Scientist: A tryptophan sits beside a patch of acidic residues on our target, the DUF3783 domain-containing protein from Thermococcus.

The target sequence is: MPKVLAIGFSREELDLLRKTLEVPVECVSRDCLQMPVSEVFESAKGDECPWHERKFVLMADVDGRAIREIIGKVKKLGLGRVIFAAPTEVSMKWTLDELLKELVEEDDYFRALSWAKKNVKKGPFLDFKP

The starting minibinder, 71 residues long, is: EPELVLRYIRADQDGNFYLSLEYRGGDYPREFVAYVDRNGEAVFYPDDGEELPAEFRPQFQRIVDRLFPDR

Modelled complex:
Amino acid sequence: MPKVLAIGFSREELDLLRKTLEVPVECVSRDCLQMPVSEVFESAKGDECPWHERKFVLMADVDGRAIREIIGKVKKLGLGRVIFAAPTEVSMKWTLDELLKELVEEDDYFRALSWAKKNVKKGPFLDFKP
Amino acid sequence: EPELVLRYIRADQDGNFYLSLEYRGGDYPREFVAYVDRNGEAVFYPDDGEELPAEFRPQFQRIVDRLFPDR
């Protein structure tokens, strides 16, 4: 069953997420940072989670279609830049803090590539090199 | 035995996926990011310019196929 964890959202924004997404959505407390991600998915509850400067939508038990559906629904809400991620059995064993730090670092990297403009591999048809 | 593992999937608001990958048990680069577009077309975007070793292509294809099972 797909489930969503939200971080960086106000109460009002969480209400919008819950209204639009057809899967369980919980905001994550700052107190969960040292918990394994898998345990956070099992136990997280919250009315708001504005404590992070960036917005995260973490998704469990999703394939590519489910990920795209969630992104599309969240995008319609106009909440600005949101980091969408799906942990795997590997990263589910990390602490939440470790995962979020990785996602922030990667987000910064992609912002830097976008800032360099048009030289990021933007073509939809880049192939594997042999 | 070398193994390609998927650490996590990141996606942007346009529905493009960025796969955080790790090689284990070999001489290959430890980590890189692979790009998969909205249509499920997989391309490599090596952070340091390195290509995916050919012996890992079947494992990578299996990861992509799991994300997009009906393509």

How do they meet?

Colleague: All structures and binding effects here are computed, with no experimental test behind them. The binder's first strand pairs with the target backbone at Phe84 and Ala86, and reaches that tryptophan, Trp94.

Scientist: What does S20N do? Binder Ser20, on the second strand, has no lasting target contact.

Colleague: It is predicted to boost binding, and becomes the reference. Asn20 hydrogen-bonds to target Glu106, probably because its amide reaches farther than serine's hydroxyl. Binder Val33 also meets Glu106, while binder Arg10 trades target Phe110 for Ile83.

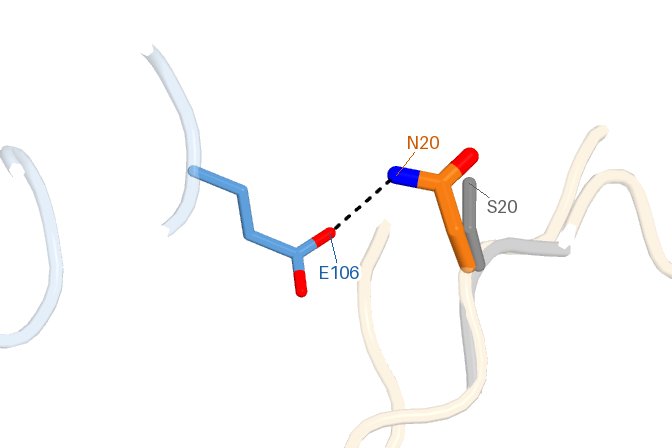
S20N beside target Glu106, with the old side chain gray, the new one orange and the target blue. Throughout, dashed lines are the polar contacts of just the one model drawn; a bond that most other predictions lack is treated as absent in the text.

Scientist: And F68G? This binder loop phenylalanine rests against target Gly64 and Arg68.

Colleague: It scores about level with the reference, which stays. Gly68 makes no stable contact, and binder Asp70 loses its salt bridge to target Arg65, so these interactions apparently contribute little overall.

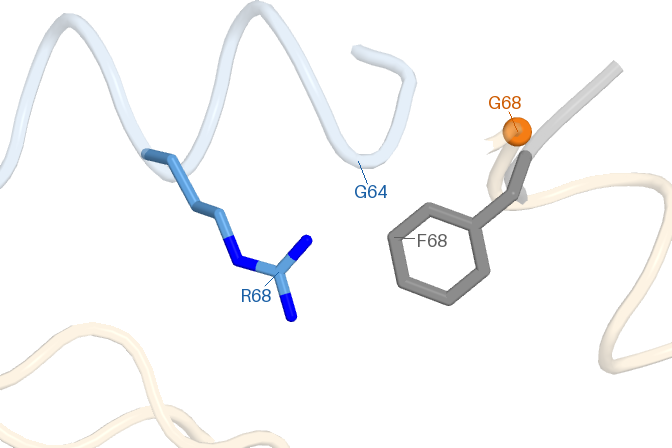
F68G with target Gly64 and Arg68.

Scientist: What about P29T, in a binder loop clear of the target?

Colleague: Predicted binding is essentially unchanged, so proline stays. Threonine is also out of contact, which may explain the tolerance.

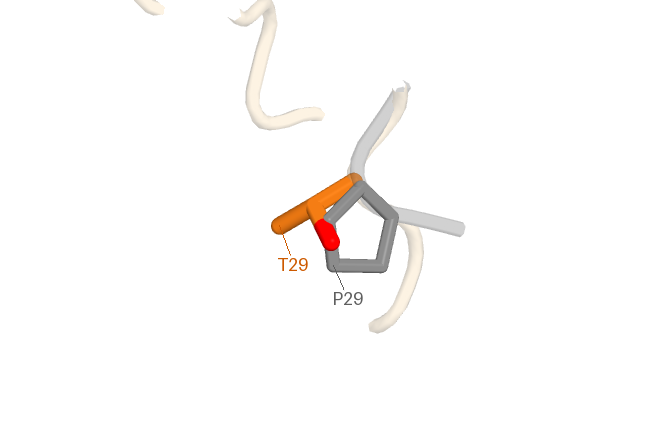
P29T, with no target residue near enough to draw.

Scientist: G26A changes another binder loop residue that doesn't touch the target. How does it fare?

Colleague: It is disfavored by the calculation. Ala26 touches no target residue either, but the binder shifts and its Asn20 loses the bond to target Glu106. The loop may need a backbone shape that glycine adopts more easily.

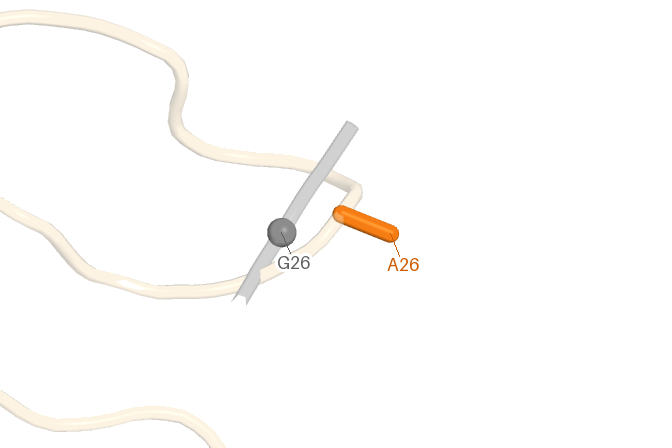
G26A, with no target residue within drawing range.

Scientist: What happens with P46Y/R57F? Binder Pro46, in a loop, grazes target Tyr109, while Arg57, on the binder's helix, has no regular target partner.

Colleague: This variant is predicted to bind better, and both edits join S20N in the reference. Tyr46 makes no lasting contact, but Phe57 settles against target Phe128, as do binder Phe44 and Phe60. Binder Val43 meets target Phe125. An aromatic cluster burying nonpolar surface is a plausible reason, though neither edit is tested alone.

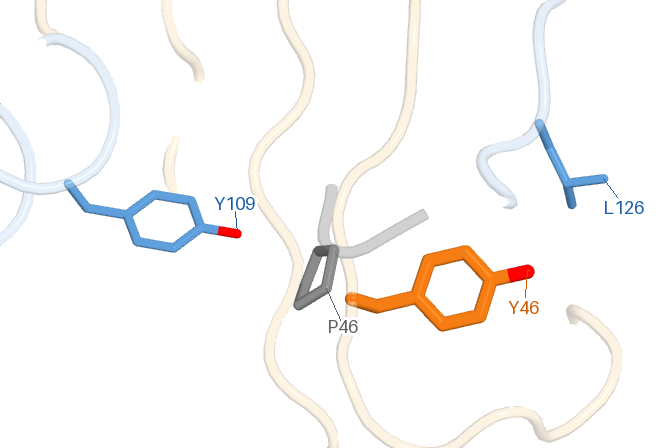
P46Y with target Tyr109 and Leu126.

Scientist: And Y18H? Binder Tyr18, on the second strand, lies against target Phe110.

Colleague: It scores far below the reference. His18 still touches Phe110, but hydrogen bonds from binder Asn20 and Tyr45 to target Glu106 and Lys117 disappear. The smaller, more polar ring may support its neighbors less well.

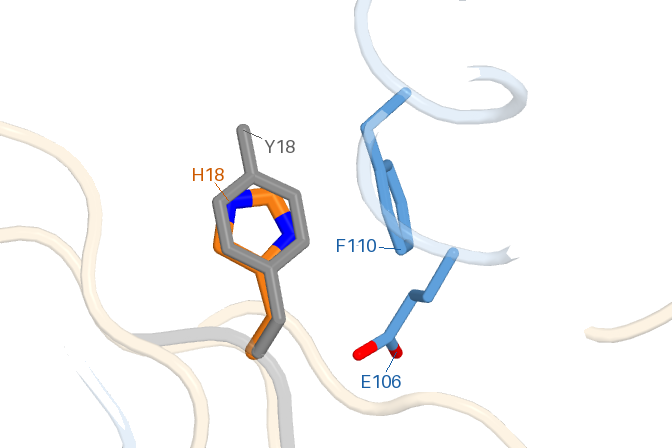
Y18H with target Glu106 and Phe110.

Scientist: How about D47P? In the reference, this binder loop aspartate has no persistent target contact.

Colleague: It is expected to reduce affinity. Pro47 makes no contact either, and binder residues 43 to 45 lose interactions with target Phe125, Phe128 and Lys117. Proline's restricted backbone may displace that adjoining strand.

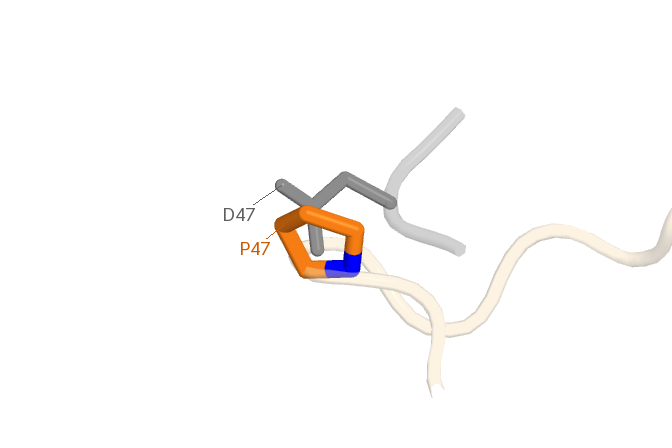
D47P, with no target residue close enough to show.

Scientist: What does Y18F do, at the binder tyrosine touching target Phe110?

Colleague: It is predicted to bind worse, though less severely than Y18H. Phe18 keeps the contact, while binder Tyr45 loses its own with Phe110. Both the ring and the hydroxyl of tyrosine seem to matter, although no hydrogen bond to the target explains the hydroxyl's role.

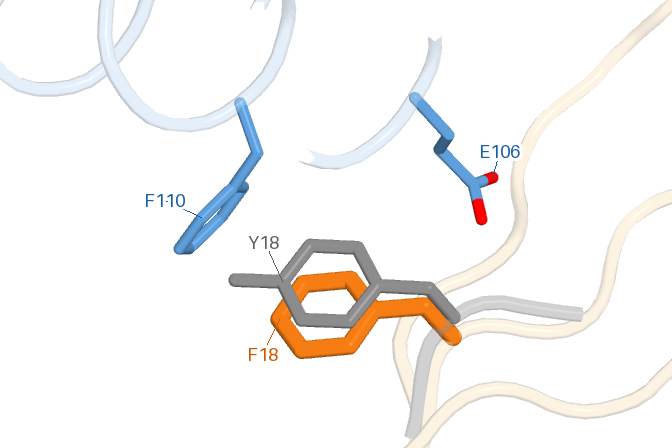
Y18F with target Glu106 and Phe110.

Scientist: And R38A? Binder Arg38, in a loop, leans on target Arg68, bringing positive charges together.

Colleague: It is predicted to diminish binding. Ala38 only brushes Arg68, and binder Phe44 and Tyr45 lose contacts with target Phe128 and Lys117. The long side chain's packing may outweigh the repulsion.

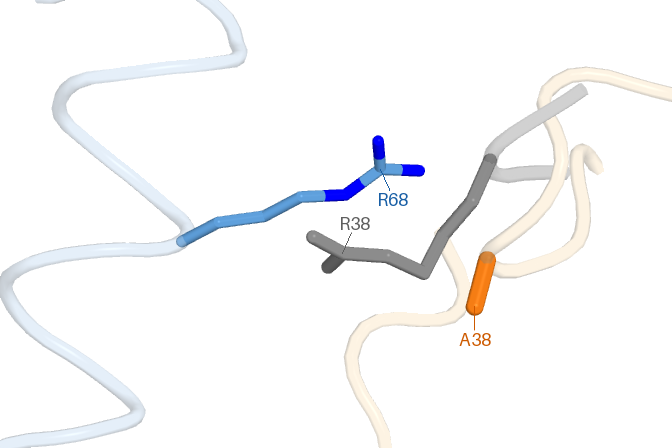
R38A with target Arg68.

Scientist: What about Y8E/Y18H? Binder Tyr8, on the first strand, nestles among target Trp94, Leu99, Glu102, Leu103 and Glu106, hydrogen-bonding to the last. Binder Tyr18 touches target Phe110.

Colleague: The pair is strongly disfavored by the calculation. His18 retains its contact, but Glu8 keeps only Leu103 and puts negative charge near Glu102 and Glu106. That looks costly, yet Y18H alone already causes a large drop, so Y8E's share is unknown.

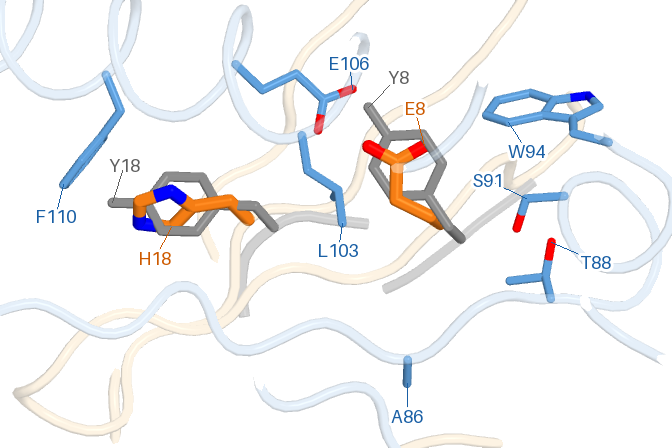
Y8E/Y18H with target residues including Trp94, Leu103, Glu106 and Phe110.

Scientist: How does L6N fare? Binder Leu6, on the first strand, touches target Thr88 and hydrogen-bonds to it through the backbone.

Colleague: It is expected to reduce affinity sharply. Asn6 keeps both interactions, so local contacts don't explain it. Farther along, binder Ile9 and Arg10 lose packing against target Ala86 and Ile83. Asparagine, a poorer strand former, may unsettle this stretch.

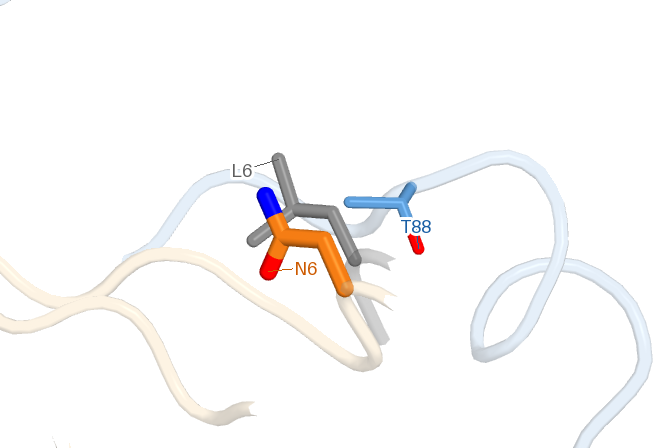
L6N with target Thr88.

Scientist: And R38A/F44D? Binder Arg38 contacts target Arg68, and Phe44, on the binder's fourth strand, contacts target Leu126 and Phe128.

Colleague: This variant is predicted to bind far worse. Ala38 hardly reaches Arg68, Asp44 holds no target contact, and neighboring binder Val43 and Tyr45 lose packing. The drop exceeds that of R38A alone, suggesting that a carboxylate suits this nonpolar patch poorly.

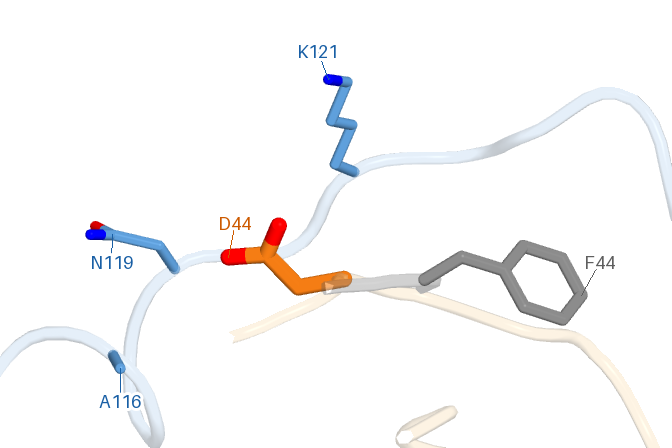
F44D, with the old binder overlaid on the new pose, near target Ala116, Asn119 and Lys121.

Scientist: What does V33A do? Binder Val33, on the third strand, sits against target Glu106 and Phe110.

Colleague: It scores far below the reference. Ala33 loses both contacts, and binder Asn20 no longer bonds to Glu106. Alanine is probably too small to fill the space.

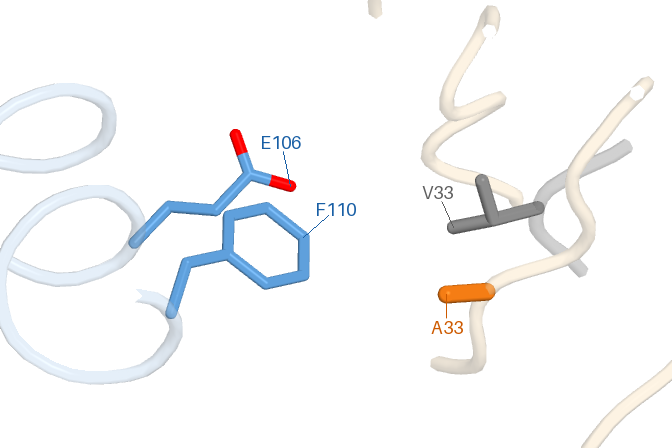
V33A with target Glu106 and Phe110.

Scientist: How about Y18H/P29T? Binder Tyr18 meets target Phe110, while binder Pro29 is out of contact.

Colleague: It is predicted to diminish binding greatly. His18 stays on Phe110, Thr29 stays clear, and binder Asn20 loses its bond to the target. Since P29T was neutral earlier, histidine is the likely cause.

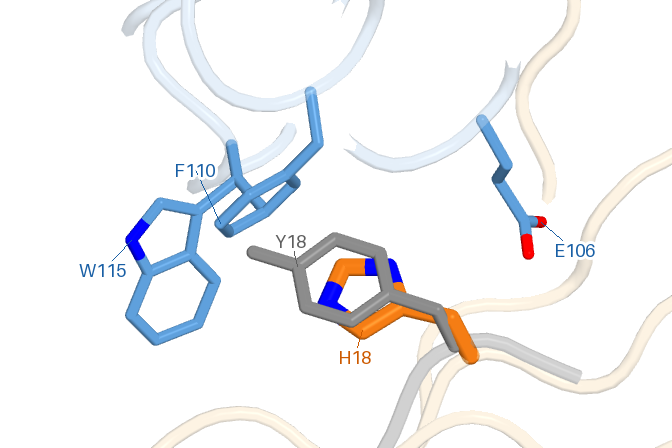
Y18H with target Glu106, Phe110 and Trp115.

Scientist: And A11V? Binder Ala11, on the first strand, pairs backbone to backbone with target Phe84.

Colleague: The calculation strongly disfavors it. Val11 keeps that bond and adds contacts with target Ile67 and Ile71, but binder Arg10, Gly15 and Asn20 each lose an interaction. The extra bulk may push the surfaces out of alignment.

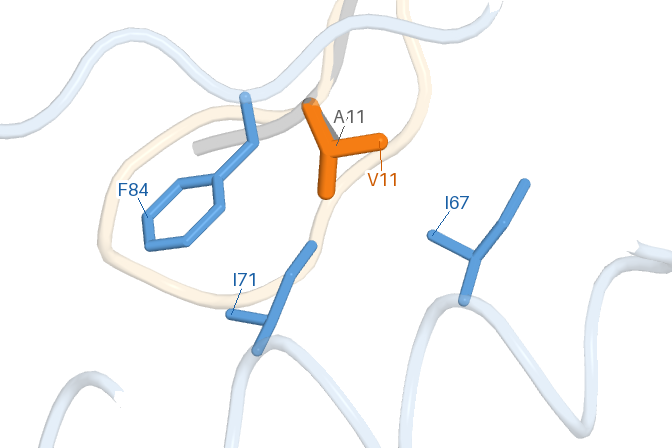
A11V with target Ile67, Ile71 and Phe84.

Scientist: What happens with V5L/Y18H? Binder Val5, on the first strand, touches target Val90, and binder Tyr18 touches target Phe110.

Colleague: It is predicted to bind much worse. Both new residues keep those partners, but binder Arg10 loses packing and Asn20 its hydrogen bond. Y18H could account for the drop, and leucine doesn't rescue it.

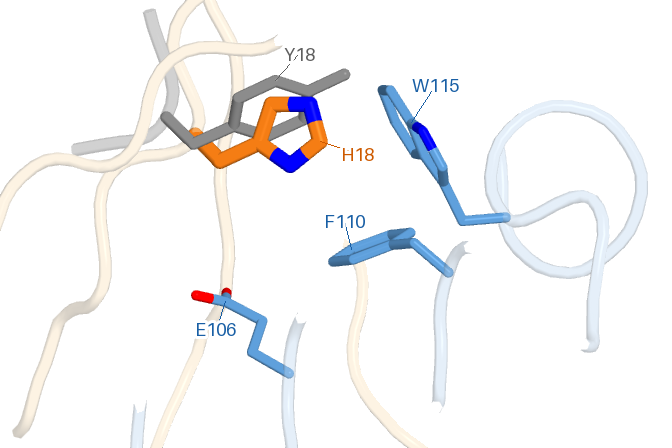
Y18H near target Glu106, Phe110 and Trp115.

Scientist: Which design comes out best?

Colleague: S20N/P46Y/R57F, which scores far above the start and has a confidently predicted interface.

Its sequence is: EPELVLRYIRADQDGNFYLNLEYRGGDYPREFVAYVDRNGEAVFYYDDGEELPAEFFPQFQRIVDRLFPDR

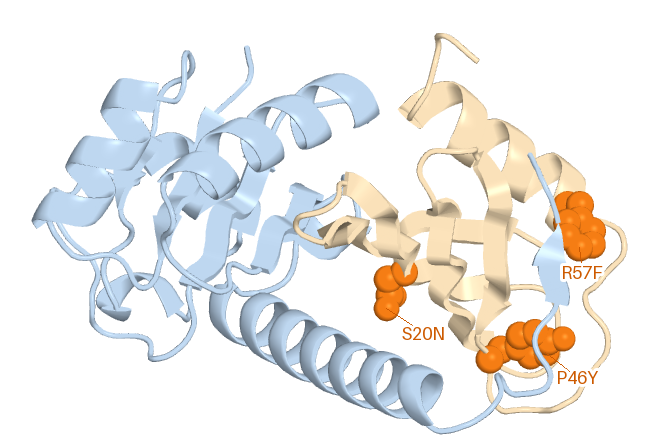
The final complex, with the target pale blue, the binder pale orange and the S20N/P46Y/R57F side chains as orange spheres.

Scientist: So what does this target want from a binder?

Colleague: The predictions favor a strand paired with target Phe84 and Ala86, carrying leucine at binder position 6 and a small alanine at 11. In the modelled complex, binder Tyr8 lies beside target Trp94, while binder Arg7 and Arg10 form salt bridges with the acidic patch.

Around target Glu106 and Phe110, they favor binder Asn20 for hydrogen bonding, with Tyr18 and Val33 for packing. Around target Phe128, they favor a nonpolar cluster of binder Phe44, Phe57 and Phe60, though Phe57 is only assessed together with Tyr46.

They argue against histidine or phenylalanine at binder position 18, asparagine at 6, added bulk at 11, trimming 33 or 38 to alanine, and negative charge at 44 or, less certainly, 8. They also favor keeping binder Gly26 and Asp47 over alanine and proline, since even loops without target contact may position the residues that do make it.